# Swaps in a minibinder against a Sphingomonas chalcone isomerase domain-containing protein

The target is a chalcone isomerase domain-containing protein from Sphingomonas.

Target sequence: MLGLLIAASVAASNPGWAKFSRQTIGIGPTVTIGRFDEKGTKRSIHWFRFQEDVRVQKDKARTLWADSRNCPAVRTALDALSDVRFGVQAPPDRNDGPVVIQLDGVGYTFENRLAFGPGKEIVSIYARERSPLAIWIDATLDGLKPCWSETAPEQ

Starting binder: GSFIEIRKYKNHKFIFVYKDNIINVSIYKAVPPGSDDYYLIATARDEVDSEEDALEVIEDKPKEFVKRYIEK

The predicted pose of the binder on its target:
Amino acid sequence: MLGLLIAASVAASNPGWAKFSRQTIGIGPTVTIGRFDEKGTKRSIHWFRFQEDVRVQKDKARTLWADSRNCPAVRTALDALSDVRFGVQAPPDRNDGPVVIQLDGVGYTFENRLAFGPGKEIVSIYARERSPLAIWIDATLDGLKPCWSETAPEQ
Amino acid sequence: GSFIEIRKYKNHKFIFVYKDNIINVSIYKAVPPGSDDYYLIATARDEVDSEEDALEVIEDKPKEFVKRYIEK
Repeated sequence: MLGLLIAASVAASNPGWAKFSRQTIGIGPTVTIGRFDEKGTKRSIHWFRFQEDVRVQKDKARTLWADSRNCPAVRTALDALSDVRFGVQAPPDRNDGPVVIQLDGVGYTFENRLAFGPGKEIVSIYARERSPLAIWIDATLDGLKPCWSETAPEQ
Repeated sequence: GSFIEIRKYKNHKFIFVYKDNIINVSIYKAVPPGSDDYYLIATARDEVDSEEDALEVIEDKPKEFVKRYIEK
């Protein structure tokens, strides 16, 4: 009897090693970052998983995927991430007027699950618009737009 | 038991809350540097086996956070 060979896809519940979001008034999509080693090689394949906030479109929630085999923007984003200085806030406006306060509450979050130690630490970093982290998140989302697929990466 | 500890390091304030073998820390940055105006920039959660282990984490965390996430 010949067994059917079935490629295993990345699970929708896979927690990855990082997660980021861009939220308006606490609502927005979450993007998870993970990796696996390609079978038959030692090549790491990096993937991004986009998940819409169910509170916005409960019956139209979508899970979308991009991975480094088919989407150069994945590697571009990960290379740029290594240079992001967390905690740096955007500078104030250069004019001498009062500080401009963002009333809409656009927030950026990056969660790292691979902090030092045996992997039980979870660190969440918050940033405002125009910070280095915010710029990275916006650039990454823009770069991934042509790459999104409803099909999870096959391992 | 339970307890709260505060540490300051390189214009950051760390507020640690220990309860039931869990440390939660809220991490604030002074803006401008040296002021008393603090902004929350991060939180972290750790599981520890004892109060002695928790105190060890509390002493080490400020330097490790700044090294890994601020100064890189």

All structures and binding changes described here are computed predictions, not experimental observations.

## A42P, R45A, D46H

Should I expect A42P, R45A and D46H to leave the starting design's binding intact, or change it?

Prediction: Change it, much for the worse, with no reliable pose. These positions lie on the binder's fourth strand, which pairs with a target strand. A42 rests against target I125, R45 shares backbone hydrogen bonds with target I122, and D46 sits beside like-charged target E121. Proline may disrupt the strand's shape. The starting design remains the incumbent.

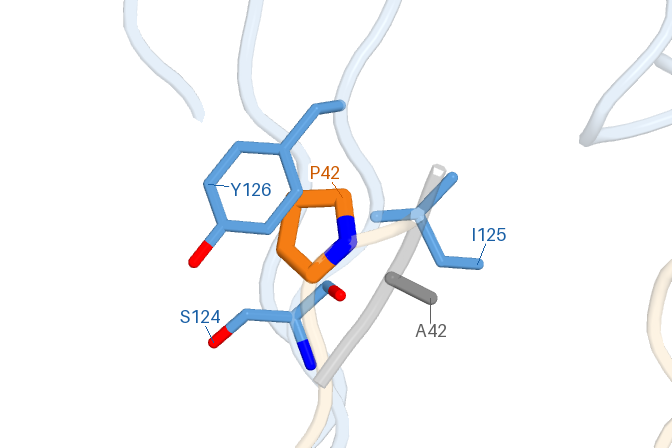
A42P on the earlier pose near target S124, I125 and Y126, with the old side chain gray, the new one orange and target residues blue. Only one of the repeated predictions is pictured each time, with dashes for its possible hydrogen bonds; the text follows the consensus of the predictions, so the two can differ.

## Y39M, T43S, E47K

Should Y39M, T43S and E47K together be considered a predicted gain-of-binding variant?

Prediction: No, binding falls sharply, and the pose becomes uncertain. On the incumbent's fourth strand, Y39 has no lasting contact, T43 engages target S124 and Y126, and E47 grazes target K120. Serine keeps threonine's hydroxyl, so repulsion between K47 and that target lysine seems a likelier cause.

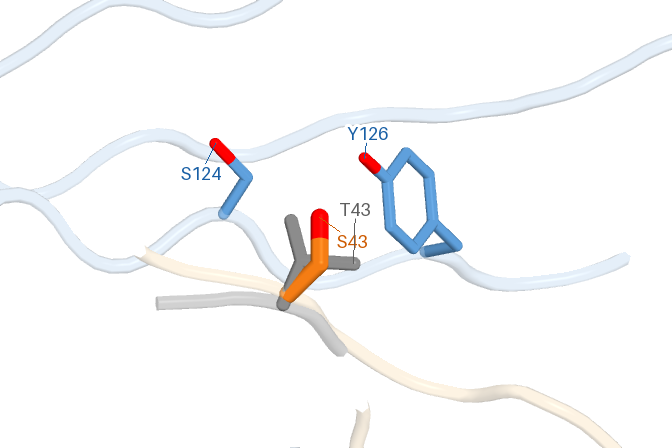
T43S on the earlier pose, with target S124 and Y126.

## K10Q, D60G, K61Y

If K10Q, D60G and K61Y were the only differences from the incumbent, would predicted binding remain the same?

Prediction: No, it would increase. On the binder's helix, K61 forms a salt bridge with target E121. Y61 hydrogen-bonds to that glutamate instead, and lies against both it and target F116. A ring with a polar tip plausibly suits this mixed patch, though the swap is not tested alone. Positions 10 and 60 make no stable target contact before or after. This candidate becomes the incumbent.

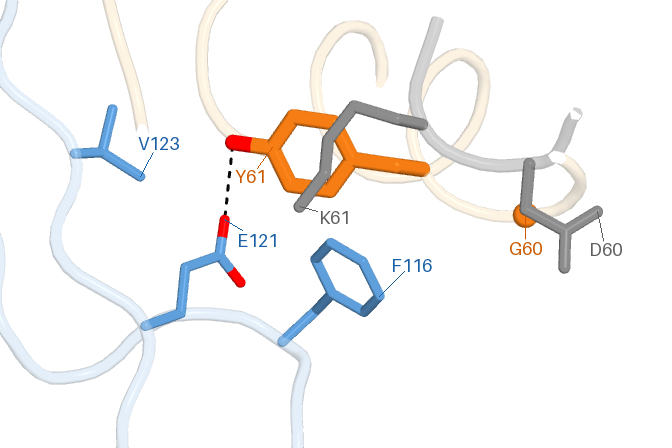
K61Y and D60G, with target F116, E121 and V123.

## I41Y, Y69L, I70W

Should I expect I41Y, Y69L and I70W to preserve binding, or change it?

Prediction: Change it, greatly for the worse, leaving no dependable pose. The incumbent's I41 touches target Q89 and pairs with target Y126. Near the helix end, Y69 covers target F86, V123 and I125 and hydrogen-bonds to target N112, while I70 only brushes target G87. Leucine lacks tyrosine's ring and hydroxyl, and the new aromatics may crowd their neighbors.

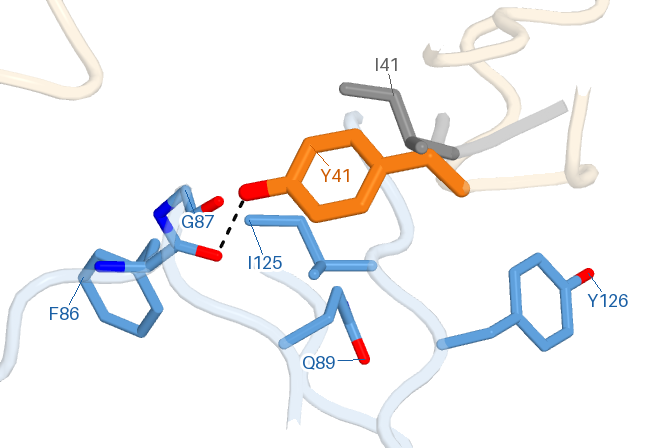
I41Y, with target F86, G87, Q89, I125 and Y126.

## A42G, D46W, Y69S

Do A42G, D46W and Y69S make a predicted gain-of-binding variant?

Prediction: No, the loss is large, and the binder cannot be placed with confidence. Glycine removes the methyl that meets target I125, and serine is too small to fill Y69's hydrophobic site. Both probably cost packing. The effect of tryptophan beside target E121 cannot be separated out.

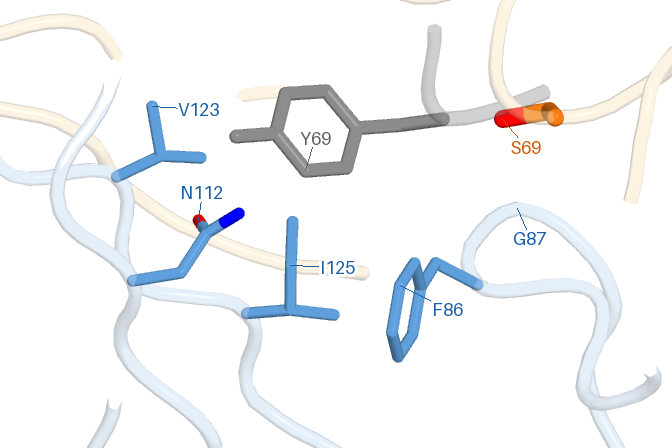
Y69S, with target F86, G87, N112, V123 and I125.

## R45N, E64M, R68I

With only R45N, E64M and R68I changed, would predicted binding remain the same?

Prediction: No, it would drop steeply, with no trustworthy pose. On the incumbent's helix, E64 leans on target F116 and R68 hydrogen-bonds to the backbone of target A115, which isoleucine's side chain cannot do. Asparagine is also a poor strand former and might weaken position 45's pairing with target I122.

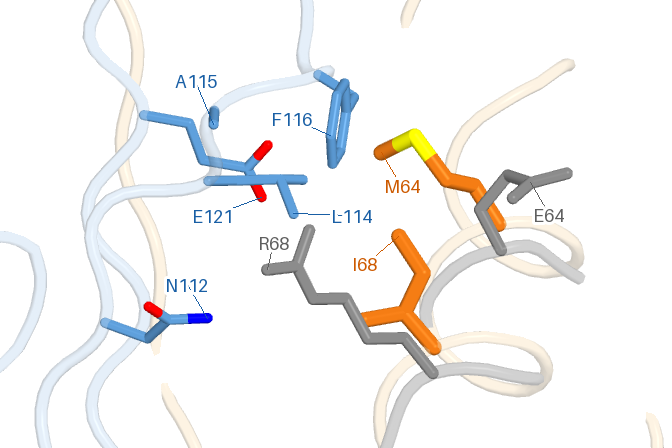
R68I and E64M, with target N112, L114, A115, F116 and E121.

## A44K, E64K, K72L

Should I expect A44K, E64K and K72L to leave binding intact, or change it?

Prediction: Change it, much for the worse, and no convincing pose emerges. The binder's A44 nestles against target V123, where a long, charged lysine probably fits badly. E64K reverses a charge beside target F116, while K72L alters a terminal residue that only skims target S82 through R85.

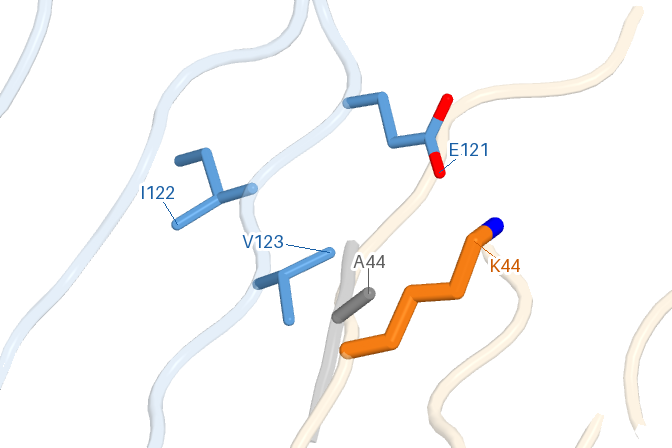
A44K, with target E121, I122 and V123.

## R45F, F65I, Y69W

Should the R45F, F65I and Y69W candidate be considered a predicted gain-of-binding variant?

Prediction: No, it loses heavily, and its placement is unresolved. The incumbent's R45 meets target I122 through its backbone, and F65 lightly touches target V123. Tryptophan may be too bulky for Y69's site among target F86, V123 and I125, although any of these swaps could contribute.

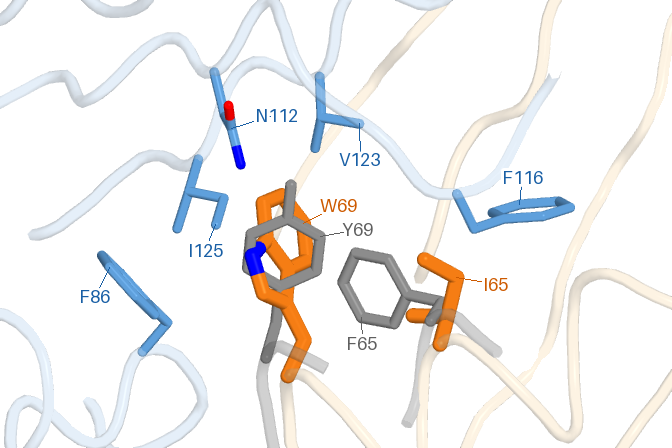
Y69W and F65I on the earlier pose, with target F86, N112, F116, V123 and I125.

## T43S, D46I, K72R

If T43S, D46I and K72R were the only differences, would predicted binding remain the same?

Prediction: No, it would increase greatly. S43 keeps threonine's contacts with target S124 and Y126. I46 lies against target G119 and E121, probably relieving the repulsion between aspartate and glutamate. R72 settles onto target S82 and F86 and hydrogen-bonds to the S82 backbone.

The strand pairing also extends, joining binder E47 to target K120, while binder L40 and D53 reach target Y126 and P118, respectively. This candidate is the new incumbent.

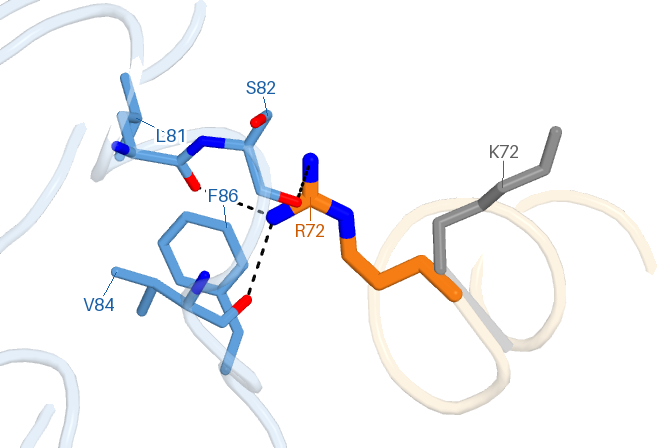
K72R, with target L81, S82, V84 and F86.

## V31A, Y61V, E64S

Should I expect V31A, Y61V and E64S to preserve binding, or change it?

Prediction: Change it, much for the worse. V61 and S64 still touch target F116, but valine loses tyrosine's packing and hydrogen bond with target E121. Binder R68's salt bridge to that glutamate also disappears, so leaving it without these partners may be the main cost. In a binder loop, A31 gives up a faint contact with target D96.

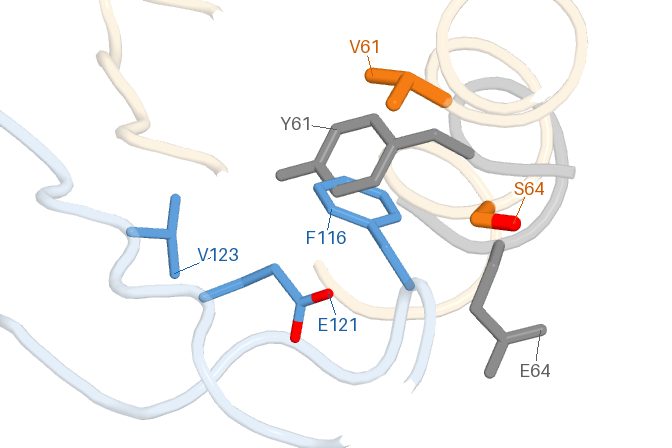
Y61V and E64S, with target F116, E121 and V123.

## F3M, G34D, S43T

Do F3M, G34D and S43T make a predicted gain-of-binding variant?

Prediction: No, binding is about neutral. Binder positions 3 and 34 have no persistent target contact either way. T43 reproduces serine's interactions with target S124 and Y126, although binder L40 slips off Y126. Either small hydroxyl side chain appears to serve, and the incumbent stays.

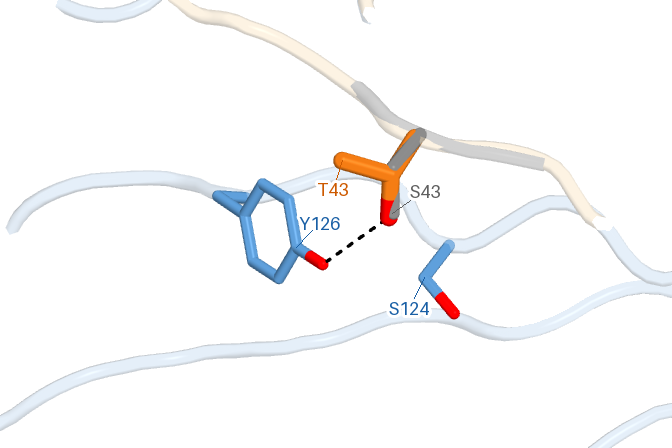
S43T, with target S124 and Y126.

## Y61D, R68Y, R72M

With only Y61D, R68Y and R72M changed, would predicted binding remain the same?

Prediction: No, it would fall sharply, without a credible pose. The incumbent's Y61 and R68 both engage target E121, and R68 also rests on target L114. Adding a negative charge while removing a positive one likely repels the glutamate. Methionine also cannot replace R72's side-chain hydrogen bonding near target S82.

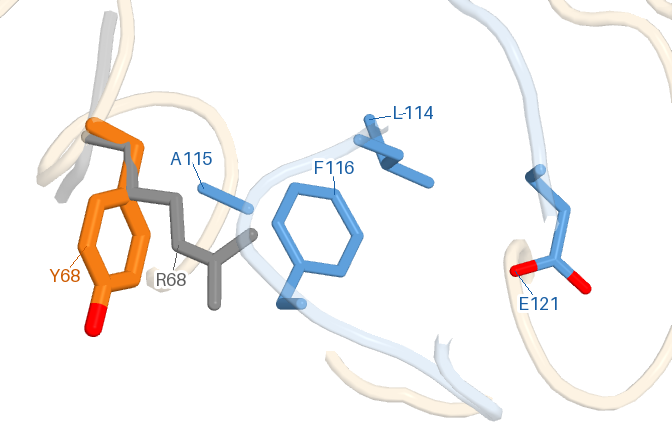
R68Y, with target L114, A115, F116 and E121.

## S43T, I46H, R72K

Should I expect S43T, I46H and R72K to leave binding intact, or change it?

Prediction: Leave it roughly intact, so the incumbent stands. T43 keeps serine's contacts, H46 lies against target F116 and E121, and K72 retains the hydrogen bond to target S82 but loses arginine's packing.

This candidate differs from the previous, much lower-ranked incumbent only by D46H. That suggests the earlier large gain comes mainly from removing the aspartate beside target E121.

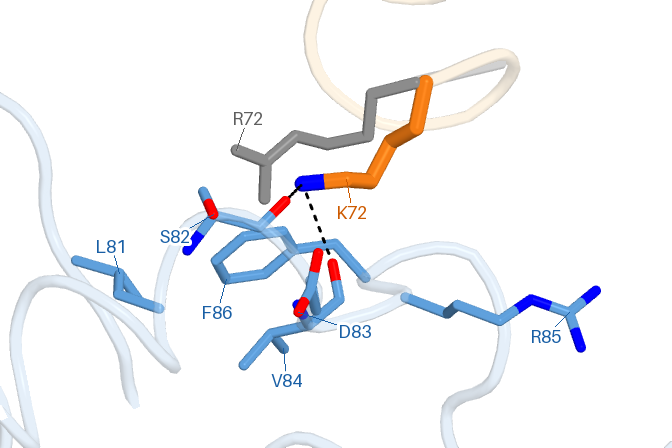
R72K, with target L81 through F86.

## A42Y, S43Q, Y69I

Should A42Y, S43Q and Y69I together be considered a predicted gain-of-binding variant?

Prediction: No, binding drops greatly, and no pose is well supported. Larger side chains at binder positions 42 and 43 may crowd target I125 and Y126. Isoleucine probably cannot match Y69's reach across target F86, V123 and I125, and it has no hydroxyl for target N112.

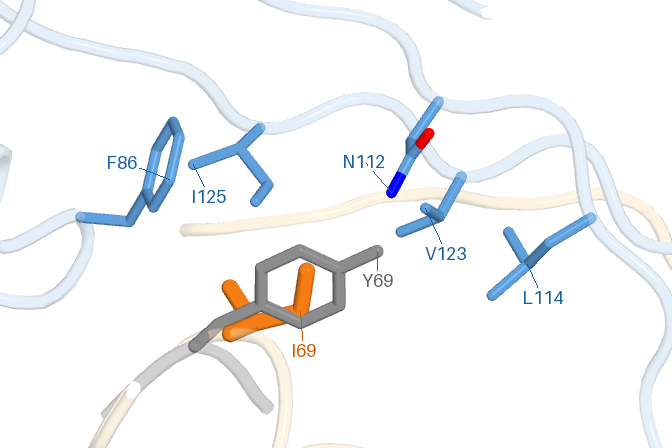
Y69I on the earlier pose, with target F86, N112, L114, V123 and I125.

## I46L, R68N, Y69F

If I46L, R68N and Y69F were the only differences, would predicted binding remain the same?

Prediction: No, it would decrease. F69 keeps the hydrophobic contacts and adds target L114 and a backbone bond to target G87, but loses the hydrogen bond to target N112. N68 gives up target L114 and the salt bridge to target E121, while L46 lets go of target G119. The binder's helix also loses touch with target P118. The added contacts apparently fail to offset these losses.

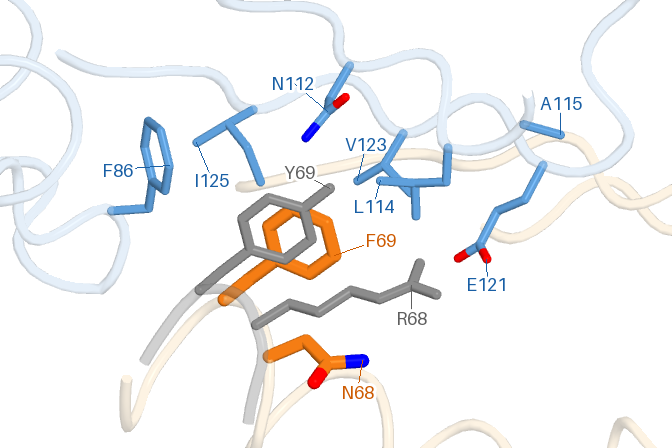
Y69F and R68N, with target F86, N112, L114, A115, E121, V123 and I125.

## P32E, S43D, Y61F

Should I expect P32E, S43D and Y61F to preserve binding, or change it?

Prediction: Change it, for the worse, and the pose shifts. D43 loses its pairing with target S124 and takes over binder I41's backbone bond to target Y126, suggesting that the strand has slid. F61, lacking a hydroxyl, leaves target F116 and E121 for target L114. Loop position 32 stays out of steady contact.

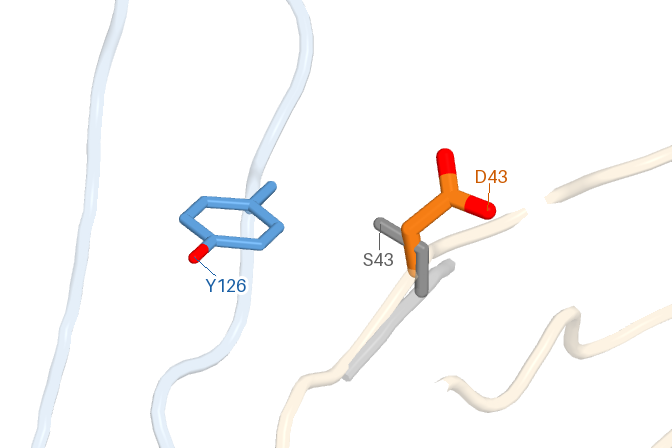
S43D with target Y126, the old binder laid onto the new pose.

## I41V, E47L, D53N

Do I41V, E47L and D53N make a predicted gain-of-binding variant?

Prediction: No, binding declines. The shorter V41 keeps its backbone bond to target Y126 but no longer reaches target Q89. L47 still pairs with target K120 and now packs against it, though without a complementary charge. N53 and nearby binder E56 both lose target P118, hinting that this end of the helix sits less snugly.

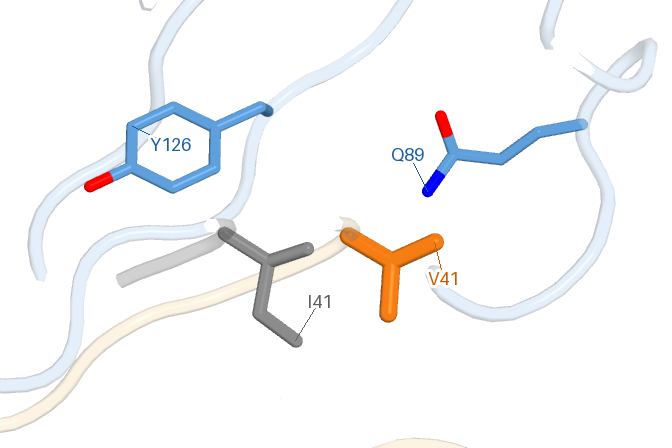
I41V, with target Q89 and Y126.

## What the target wants from a binder

The best design carries K10Q, T43S, D46I, D60G, K61Y and K72R. Its modelled interface is confident, and it is predicted to bind far better than the start.

Final binder: GSFIEIRKYQNHKFIFVYKDNIINVSIYKAVPPGSDDYYLIASARIEVDSEEDALEVIEGYPKEFVKRYIER

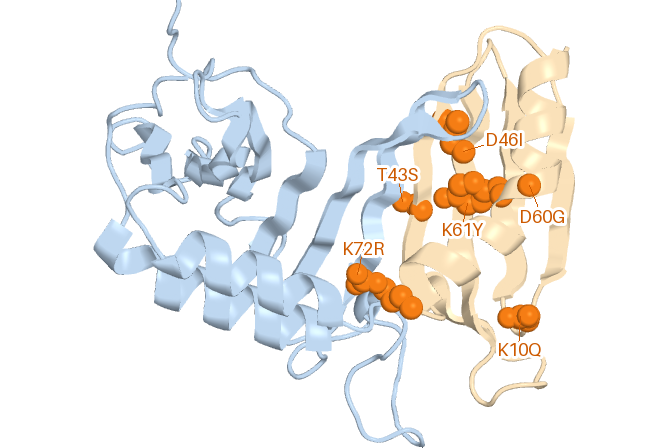
The final complex, with the target pale blue, the binder pale orange and side chains that differ from the start as orange spheres.

The predictions favor a binder strand, positions 41 to 47, paired with target K120 through Y126. They favor isoleucine at 41, small alanines at 42 and 44 against target I125 and V123, and serine or threonine at 43. At 46, isoleucine or histidine does better than aspartate beside target E121.

On the binder's helix, they favor Y61 and R68, which combine packing with polar bonds to target E121, and Y69, which covers target F86, V123 and I125 while bonding to N112. Positions 53, 56, 57 and 64 add packing around target F116 and P118. Either arginine or lysine at 72 can reach the target S82 backbone.

The predictions argue against acidic side chains near target E121, proline or glycine in the pairing strand, bulk at binder positions 42 to 44, and replacing Y69. Because swaps come in groups, most of these preferences remain inferences.